The target was a thioesterase from Bacteroidota, and the starting binder was a nanobody; residues are numbered sequentially along each chain as shown.

Target sequence: MEKINLKGIFEFRPRYSETDQMGVVYYGNYATYFEVGRVELLRDLGMSYAKMEKCGTMLPVVHLDMDFKAGAKYDQELVLETLIKELPSRKISFYHTLKNKAGKTLVTGKVVLVFVDTKSFKTKQCPDDLKALLLKASSTQL

Starting nanobody sequence: QVQLVESGGGLVQAEGSLRLSCLVSGDLFGSATLGWYRQAPGKQREFVARIAILGATKYADSVRGRFTISKDNSKKTLYLQMGSLQPEDTAVYYCRLLYDKEYWGQGTQVTVSS

Structure prediction before any mutation:
Amino acid sequence: MEKINLKGIFEFRPRYSETDQMGVVYYGNYATYFEVGRVELLRDLGMSYAKMEKCGTMLPVVHLDMDFKAGAKYDQELVLETLIKELPSRKISFYHTLKNKAGKTLVTGKVVLVFVDTKSFKTKQCPDDLKALLLKASSTQL
Amino acid sequence: QVQLVESGGGLVQAEGSLRLSCLVSGDLFGSATLGWYRQAPGKQREFVARIAILGATKYADSVRGRFTISKDNSKKTLYLQMGSLQPEDTAVYYCRLLYDKEYWGQGTQVTVSS
Repeated sequence: MEKINLKGIFEFRPRYSETDQMGVVYYGNYATYFEVGRVELLRDLGMSYAKMEKCGTMLPVVHLDMDFKAGAKYDQELVLETLIKELPSRKISFYHTLKNKAGKTLVTGKVVLVFVDTKSFKTKQCPDDLKALLLKASSTQL
Repeated sequence: QVQLVESGGGLVQAEGSLRLSCLVSGDLFGSATLGWYRQAPGKQREFVARIAILGATKYADSVRGRFTISKDNSKKTLYLQMGSLQPEDTAVYYCRLLYDKEYWGQGTQVTVSS
């Protein structure tokens, strides 16, 4: 697969309602943060989920993994880095690193999605226009 | 609940200036990325500027150097200072807050006459 290097940044502070009895962010909420990160990265490239769906492609998740290195806490300033490291084919992979303000890694994860035609529900190749956007953005980010 | 209310739009001559405001109610202002988008008639909504919680800014190429995004945390207000306005800047301008999803204001019309 052709390698690329695209990075998105999403900064946020967890709300109290997102924490559990242990005083840290309930682990299920990290999937939501990852989703915001990848959706925003694609929107910044000009290919929002809504635009893809209007053009006949949906992008269901087929794999999620997470490694929890330290708990995130209510009201901490968090930085989520989202990377695309390879040009997609039938699947696209996102690599997530959640850090605190000091740069300490709290959580890492990987999300894999598959391109699916909205009418037939069959898997398909990444749309050519999305591949072009990814290649263009990768050549201008260093 | 989160509500975003834009103000400050209007009619202005080319090369003029406007300042847009977006008042954010609810508890997400200091916890979320804020930004401005715009939509001209018959066109898709496009990115204008955003500001992250730690203050980092990003601008669309078409507005860089002419527009400035800023925020006032005590007033829970997002601003867009627009200078050197041109007729192609004519659009409805929308405030956006990004947290667990996108939250949008109703928009404010900016019209730049030549």

Every structure and every statement about binding below came from computation; none was measured in an experiment.

The first mutant combined two substitutions in CDR2, Arg50 to Lys and Leu54 to Tyr. In the parent sequence, Arg50 formed a salt bridge with target Asp44, while Leu54 packed against target Glu11 and Glu77 and made a backbone hydrogen bond to Glu11. Against the parent sequence, the mutant was predicted to be a much weaker binder, and the parent was retained. No reliable placement was obtained, so the new contacts are unknown. Lysine keeps the positive charge, which makes the bulkier tyrosine a plausible culprit, though the pair was not separated.

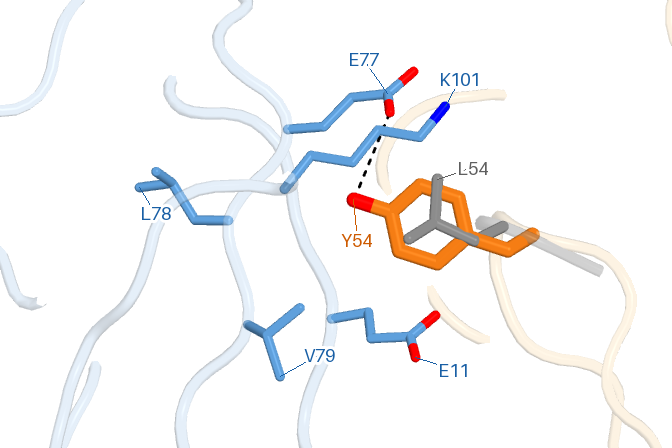
Close-up of Leu54 to Tyr, with the old side chain in gray, the new one in orange and target residues, including Glu11, Glu77 and Lys101, in blue. Throughout, dashed lines are the polar contacts of just the one model drawn; only those that persist from model to model count as bonds in the text.

The next mutant carried Ala52 to Asn and Ile53 to Glu, also in CDR2. Ala52 packed on target Glu11; Ile53 packed on target Glu11, Phe12 and Glu77, and its backbone hydrogen-bonded to Glu11. The mutant was predicted to engage the target much less strongly than the parent sequence did, and neither substitution was kept. Its contacts could not be assigned with confidence. Glu53 would have brought a negative charge towards two target glutamates, a likely source of repulsion, but the contribution of Asn52 remains unresolved.

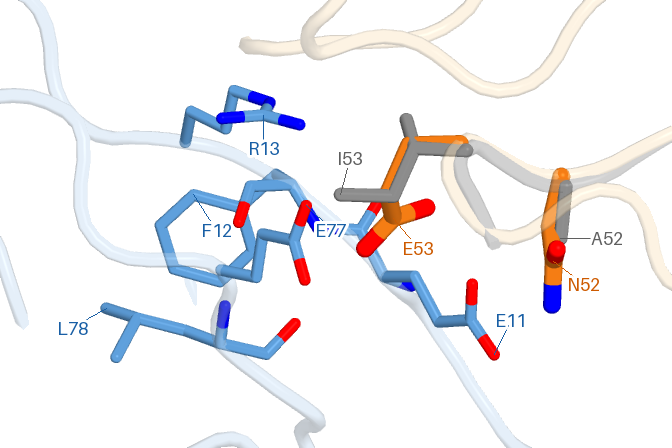
Ala52 to Asn and Ile53 to Glu, laid onto the earlier design's pose, with target Glu11, Phe12 and Glu77 among the residues drawn.

Arg50 to Phe was then paired with Ala52 to Ser. The parent residues were the arginine bridged to target Asp44 and the alanine packed on target Glu11. The mutant was predicted to bind the target much more loosely, so the parent sequence stood. The model did not settle on a dependable interface. Phenylalanine has no charge with which to replace the salt bridge, which may have contributed; the effect of Ser52 cannot be told apart.

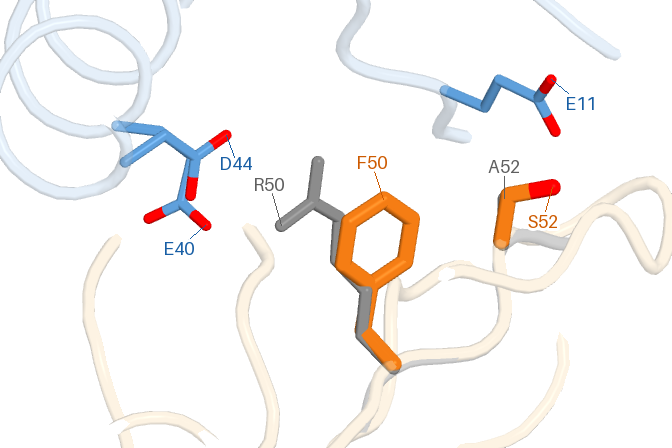
Arg50 to Phe and Ala52 to Ser, laid onto the earlier design's pose, with target Glu11, Glu40 and Asp44.

Two prolines were introduced together in the following mutant, Ser31 to Pro in CDR1 and Ala52 to Pro in CDR2. Ser31 packed on target Arg13 and shared a backbone-to-backbone hydrogen bond with it; Ala52 packed on target Glu11. Compared with the parent sequence, this mutant was predicted to be much weaker and was set aside. Its new contacts were too uncertain to describe. Proline restricts the backbone and lacks its usual N–H group, so the pairing with Arg13 may have been disturbed, although either proline could be responsible.

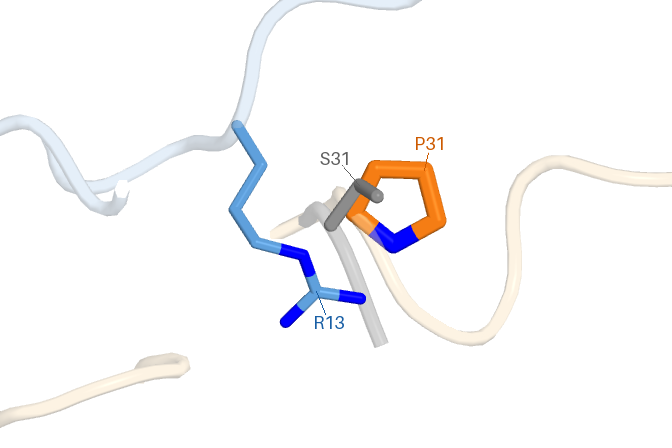
Close-up of Ser31 to Pro beside target Arg13.

Thr33 to Pro in CDR1 was combined with Asp100 to Glu in CDR3. Thr33 made only slight contact with target Phe10 and Glu11, whereas Asp100 formed a salt bridge with target Arg15. The mutant was predicted to engage the target much less strongly than the parent sequence did, and the parent was unchanged. No trustworthy contacts emerged. Because glutamate retains the negative charge, the rigid proline is a possible cause, but the longer acidic side chain cannot be excluded.

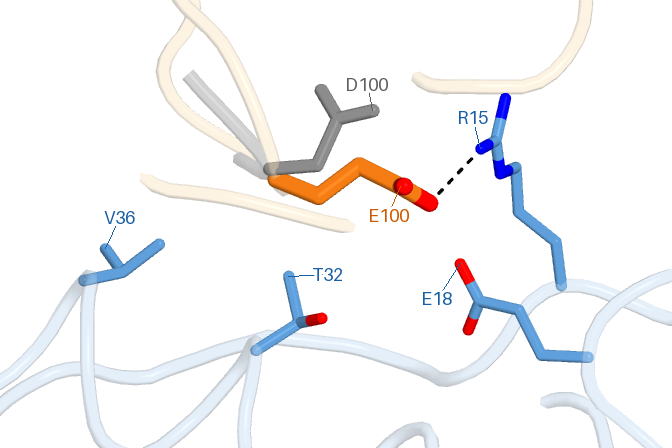
Close-up of Asp100 to Glu, with target Arg15, Glu18 and Val36 among the residues drawn.

Asp100 was substituted again, this time to Trp, alongside Glu102 to Tyr. Asp100 was bridged to target Arg15; Glu102, also in CDR3, was bridged to target Arg43 despite lying close to the like-charged Glu40. The mutant was predicted to bind the target much more loosely, and both original residues were kept. The mutant interface could not be modelled reliably. The substitutions removed two negative charges facing target arginines, which may explain the loss without showing which mattered more.

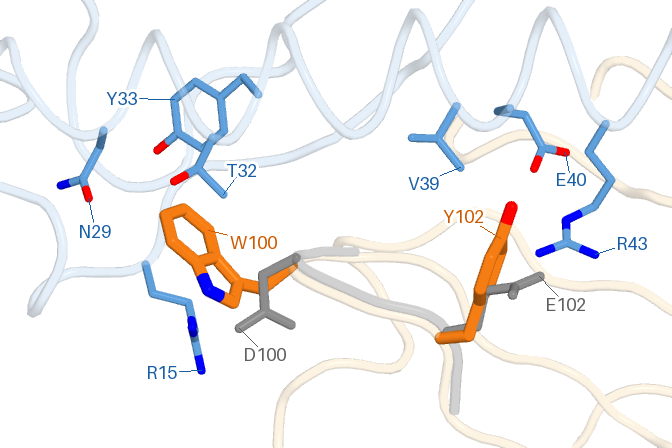
Asp100 to Trp and Glu102 to Tyr, laid onto the earlier design's pose, with target Arg15, Glu40 and Arg43 among the residues drawn.

Another mutant joined Thr33 to Asn with Arg96 to Glu. Thr33 lay at the edge of contact with target Phe10 and Glu11, while Arg96, in CDR3, formed a salt bridge with target Glu40 and sat near the like-charged Arg43. Against the parent sequence, the mutant was predicted to be a much weaker binder and was not carried forward. Its pose gave no secure contacts. Reversing the charge at position 96 would have set glutamate against Glu40, a probable penalty, though Asn33 was not tested separately.

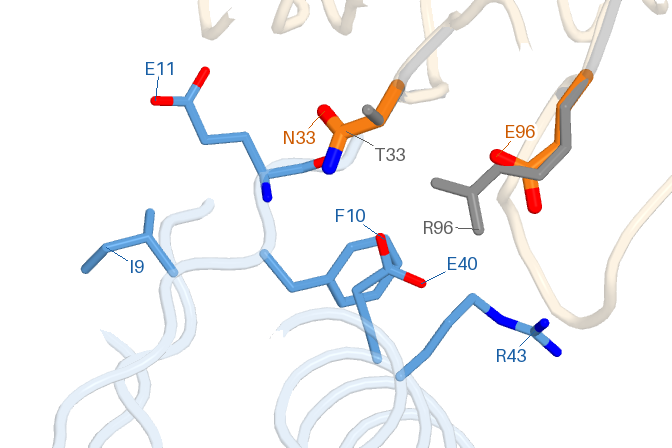
Thr33 to Asn and Arg96 to Glu, laid onto the earlier design's pose, with target Phe10, Glu11, Glu40 and Arg43 among the residues drawn.

Ala56 to Ser in CDR2 was paired with Tyr99 to Leu in CDR3. Ala56 had no steady target contact. Tyr99 packed on target Phe12, Arg15 and Glu18, and its side chain hydrogen-bonded to Glu18 and to the backbones of Arg13 and Arg15. The mutant was predicted to engage the target much less strongly than the parent sequence did, leaving the parent in place. The replacement contacts remained undefined. Leucine can pack but cannot supply the side-chain hydrogen bonds of tyrosine, a reasonable but unisolated explanation.

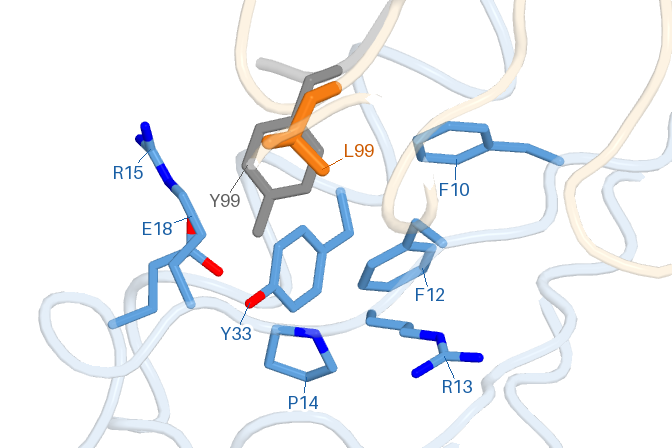
Close-up of Tyr99 to Leu, with target Phe12, Arg13, Arg15 and Glu18 among the residues drawn.

Glu102 to Tyr was next examined alone. The glutamate it replaced formed the salt bridge with target Arg43 and lay close to target Glu40. The mutant was predicted to bind the target much more loosely, and Glu102 was retained. Although no firm set of new contacts could be given, the single substitution showed that the predicted loss did not require a change at Asp100. Removal of the charge opposite Arg43 probably contributed.

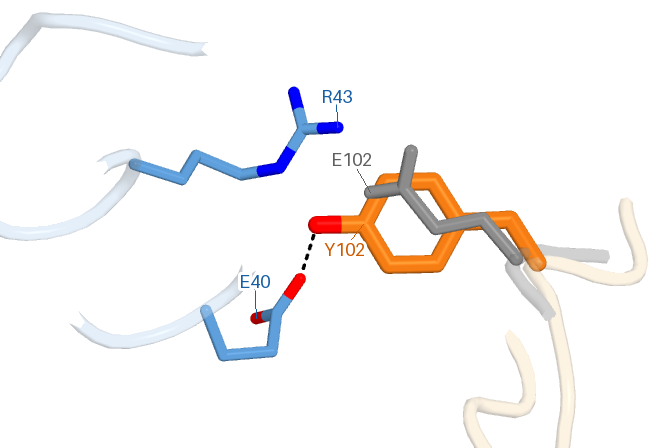
Close-up of Glu102 to Tyr beside target Glu40 and Arg43.

The same position was then changed from Glu102 to Ile, with no other substitution. The parent residue again offered its salt bridge to target Arg43, with target Glu40 nearby. Against the parent sequence, the mutant was predicted to be a much weaker binder, so glutamate stayed. The position of Ile102 against the target was unclear. Like tyrosine, isoleucine lacks the negative charge, consistent with a need for an acidic partner to Arg43.

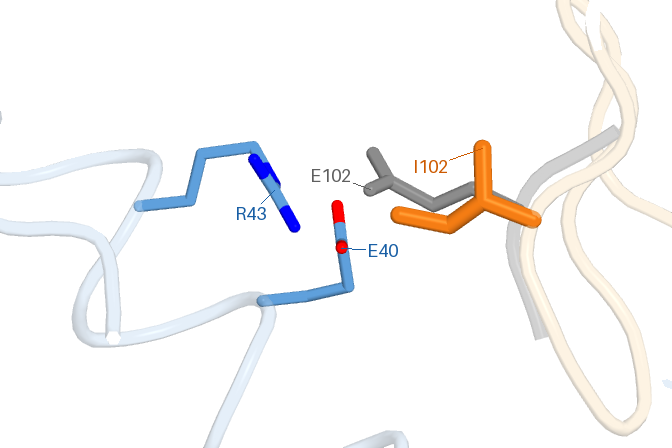
Close-up of Glu102 to Ile, showing target Glu40 and Arg43.

Leu28 to Pro in CDR1 was combined with Ile53 to Leu in CDR2. Leu28 packed on target Arg15, and Ile53 covered target Glu11, Phe12 and Glu77 while its backbone hydrogen-bonded to Glu11. The mutant was predicted to engage the target much less strongly than the parent sequence did, and neither change was adopted. No dependable contacts were available. Leucine preserves the nonpolar character of isoleucine, so polarity at position 53 does not account for the result; proline's rigidity may have played a part.

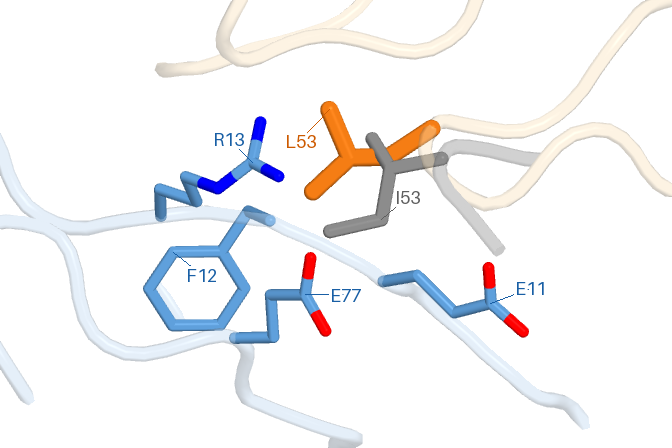
Close-up of Ile53 to Leu, with target Glu11, Phe12, Arg13 and Glu77.

Tyr99 to Val was tested as a single substitution. Tyr99 packed on target Phe12, Arg15 and Glu18, with side-chain hydrogen bonds to Glu18 and the backbones of Arg13 and Arg15. The mutant was predicted to bind the target much more loosely, and Tyr99 was kept. Its arrangement at the interface could not be defined. Valine is smaller and has neither the aromatic ring nor the hydroxyl group, so the lost packing and polar contacts offer a likely reason.

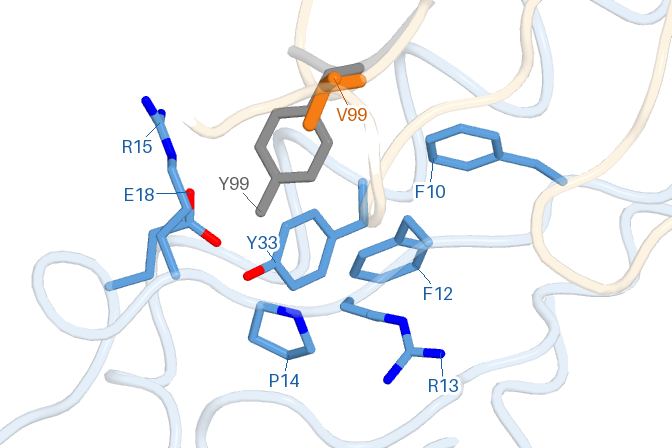
Tyr99 to Val, laid onto the earlier design's pose, with target Phe12, Arg13, Arg15 and Glu18 among the residues drawn.

The next mutant combined Gly30 to Arg in CDR1 with Ala52 to Gly in CDR2. Gly30 made a backbone hydrogen bond to target Arg13, and Ala52 packed on target Glu11. Compared with the parent sequence, the mutant was predicted to be stronger, and both substitutions were carried forward. Arg30 preserved the backbone bond, while Gly52 had only marginal contact with Glu11. These contacts do not explain the gain, nor can it be assigned to either substitution.

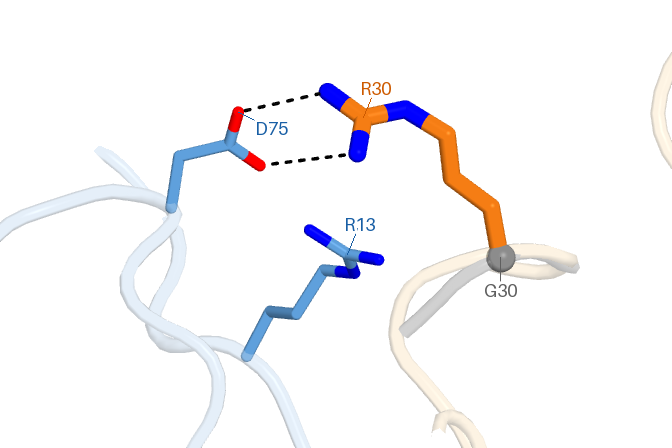
Close-up of Gly30 to Arg, with target Arg13 and Asp75.

On this new parent, Ser31 to Asn was paired with Arg50 to Tyr. Ser31 packed on and shared its backbone hydrogen bond with target Arg13; Arg50 now formed salt bridges with both target Glu40 and Asp44. The mutant was predicted to engage the target much less strongly than the parent sequence did, and was discarded. The model left its contacts unresolved. Tyrosine cannot replace arginine's positive charge between two acidic residues, a likely factor, but Asn31 may also have contributed.

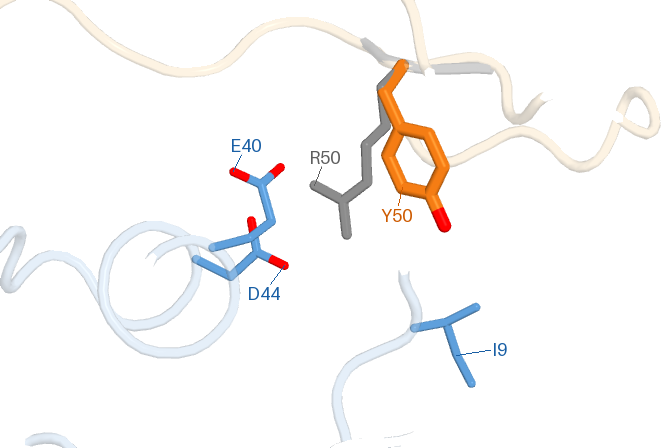
Arg50 to Tyr, laid onto the earlier design's pose, with target Glu40 and Asp44 among the residues drawn.

Leu54 to Tyr was revisited together with Leu98 to Phe in CDR3. Leu54 packed on target Glu11, Glu77 and Lys101 and retained its backbone hydrogen bond to Glu11; Leu98 packed on target Phe10, Val36 and Glu40. The mutant was predicted to bind the target much more loosely, and both leucines remained. No convincing interface was recovered. The larger aromatic side chains may have fitted poorly where leucine had packed, but their effects were not separated.

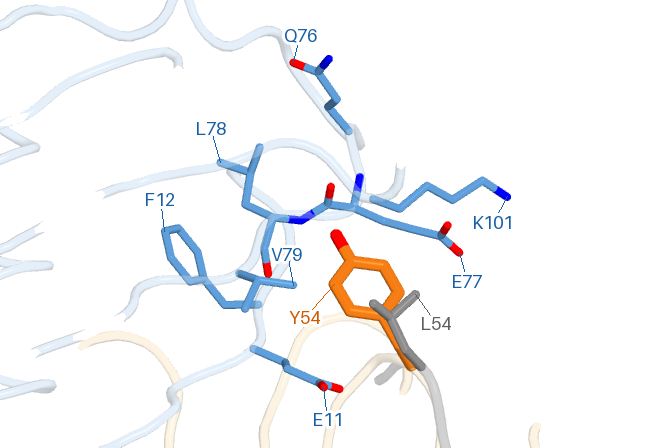
Leu54 to Tyr, laid onto the earlier design's pose, with target Glu11, Glu77 and Lys101 among the residues drawn.

Arg30 to Ser was combined with Ile53 to Val. Arg30 made a backbone hydrogen bond to target Arg13; Ile53 packed on target Glu11, Phe12, Arg13 and Glu77, with its own backbone bond to Glu11. Against the parent sequence, the mutant was predicted to be a stronger binder, and Ser30 and Val53 entered the parent. Both backbone bonds and all the packing partners of residue 53 were maintained, while framework Tyr37 lost its packing on target Arg43. The listed contacts therefore give no clear reason for the improvement.

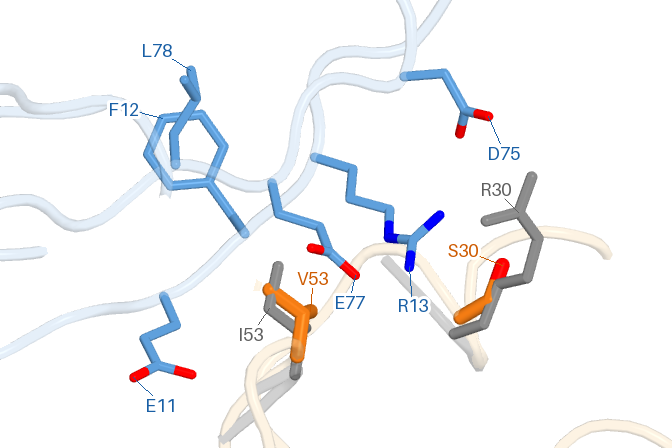
Close-up of Ile53 to Val and Arg30 to Ser, with target Glu11, Phe12, Arg13 and Glu77 among the residues drawn.

Ala56 to Asn was introduced alone. Ala56 had only marginal contact with target Glu11. The mutant was predicted to engage the target more strongly than the parent sequence did, and Asn56 was carried forward. It packed on Glu11 and formed a hydrogen bond with it, while the binder's Leu54 gained packing on target Val79. The polar amide probably suited Glu11 better than alanine's small nonpolar side chain.

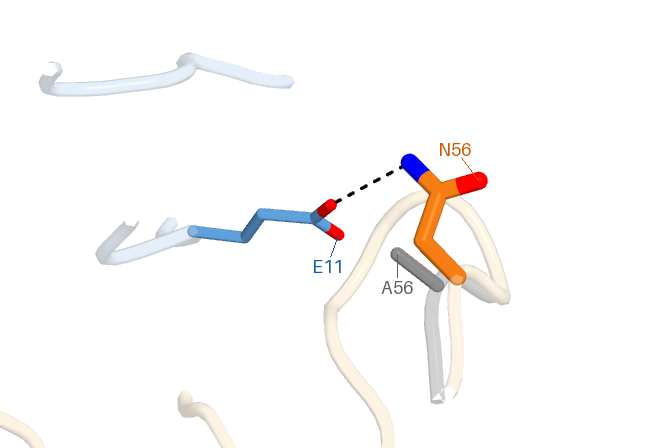
Close-up of Ala56 to Asn beside target Glu11.

Ser31 to Ile was then paired with Arg50 to Ser. Ser31 packed on target Arg13 and held the backbone-to-backbone hydrogen bond, while Arg50 bridged target Glu40 and Asp44. The mutant was predicted to bind the target much more loosely, and the parent sequence was retained. Its new contacts could not be established. Serine lacks the charge needed for Arg50's salt bridges, a probable contributor, although Ile31 was changed at the same time.

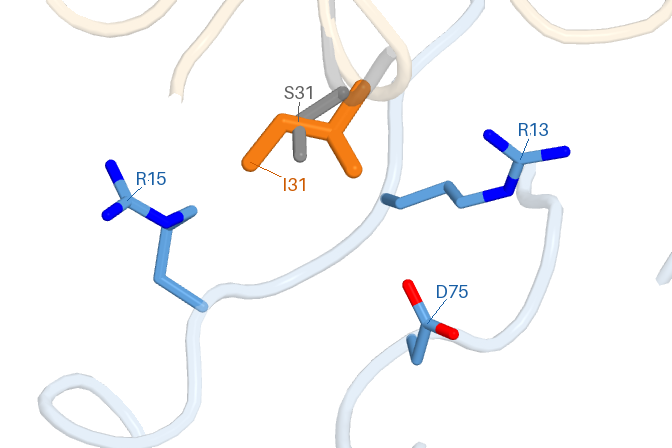
Ser31 to Ile, laid onto the earlier design's pose, with target Arg13, Arg15 and Asp75.

The best design overall was the parent carrying Ser30, Gly52, Val53 and Asn56, and it was predicted to bind far more strongly than the starting nanobody.

Final nanobody sequence: QVQLVESGGGLVQAEGSLRLSCLVSGDLFSSATLGWYRQAPGKQREFVARIGVLGNTKYADSVRGRFTISKDNSKKTLYLQMGSLQPEDTAVYYCRLLYDKEYWGQGTQVTVSS

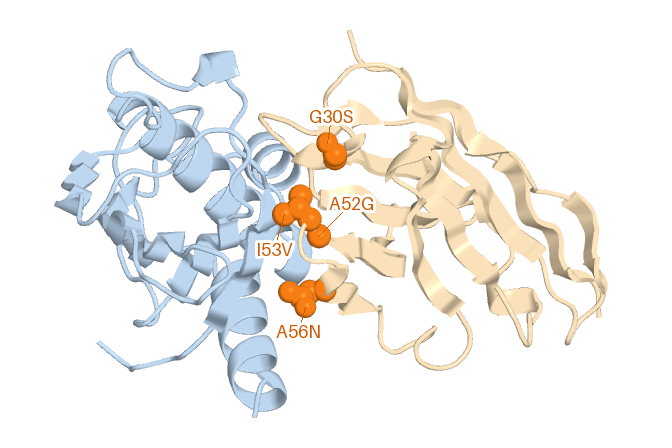
The whole final complex, with the target in pale blue, the binder in pale orange and side chains that differ from the start as orange spheres.

Taken together, the predictions favored a binder that matched the target's charged patches while preserving close packing around them. The clearest evidence came from single substitutions. Position 102 favored glutamate opposite target Arg43, since neither tyrosine nor isoleucine was tolerated. Position 99 favored tyrosine, which combined packing with side-chain hydrogen bonds; valine failed alone, and leucine failed in a pair. At position 56, asparagine was favored over alanine for its contact with target Glu11.

Other lessons are less certain because substitutions came together. Arginine at position 50 appeared suited to target Glu40 and Asp44, and every replacement tried there accompanied a large predicted loss, including lysine, so positive charge alone may not suffice. Arg96 likewise appeared suited to Glu40, where an acidic replacement is best avoided. Asp100 offered a salt bridge to target Arg15 in the starting design, but this was absent from the final interface, and its importance remains unsettled.

Near target Glu11 and Glu77, position 53 accepted valine within an improved pair, whereas glutamate and leucine appeared only in losing pairs. Leucine at positions 54 and 98 remained the safer choice over the larger aromatics tested. Position 52 accepted glycine, and position 30 accepted both arginine and serine while keeping its backbone bond to target Arg13, but the cause of those gains is unknown. Ser31 was best left unchanged, and proline was best avoided at positions 28, 31, 33 and 52, with the caution that none of these prolines was tested alone.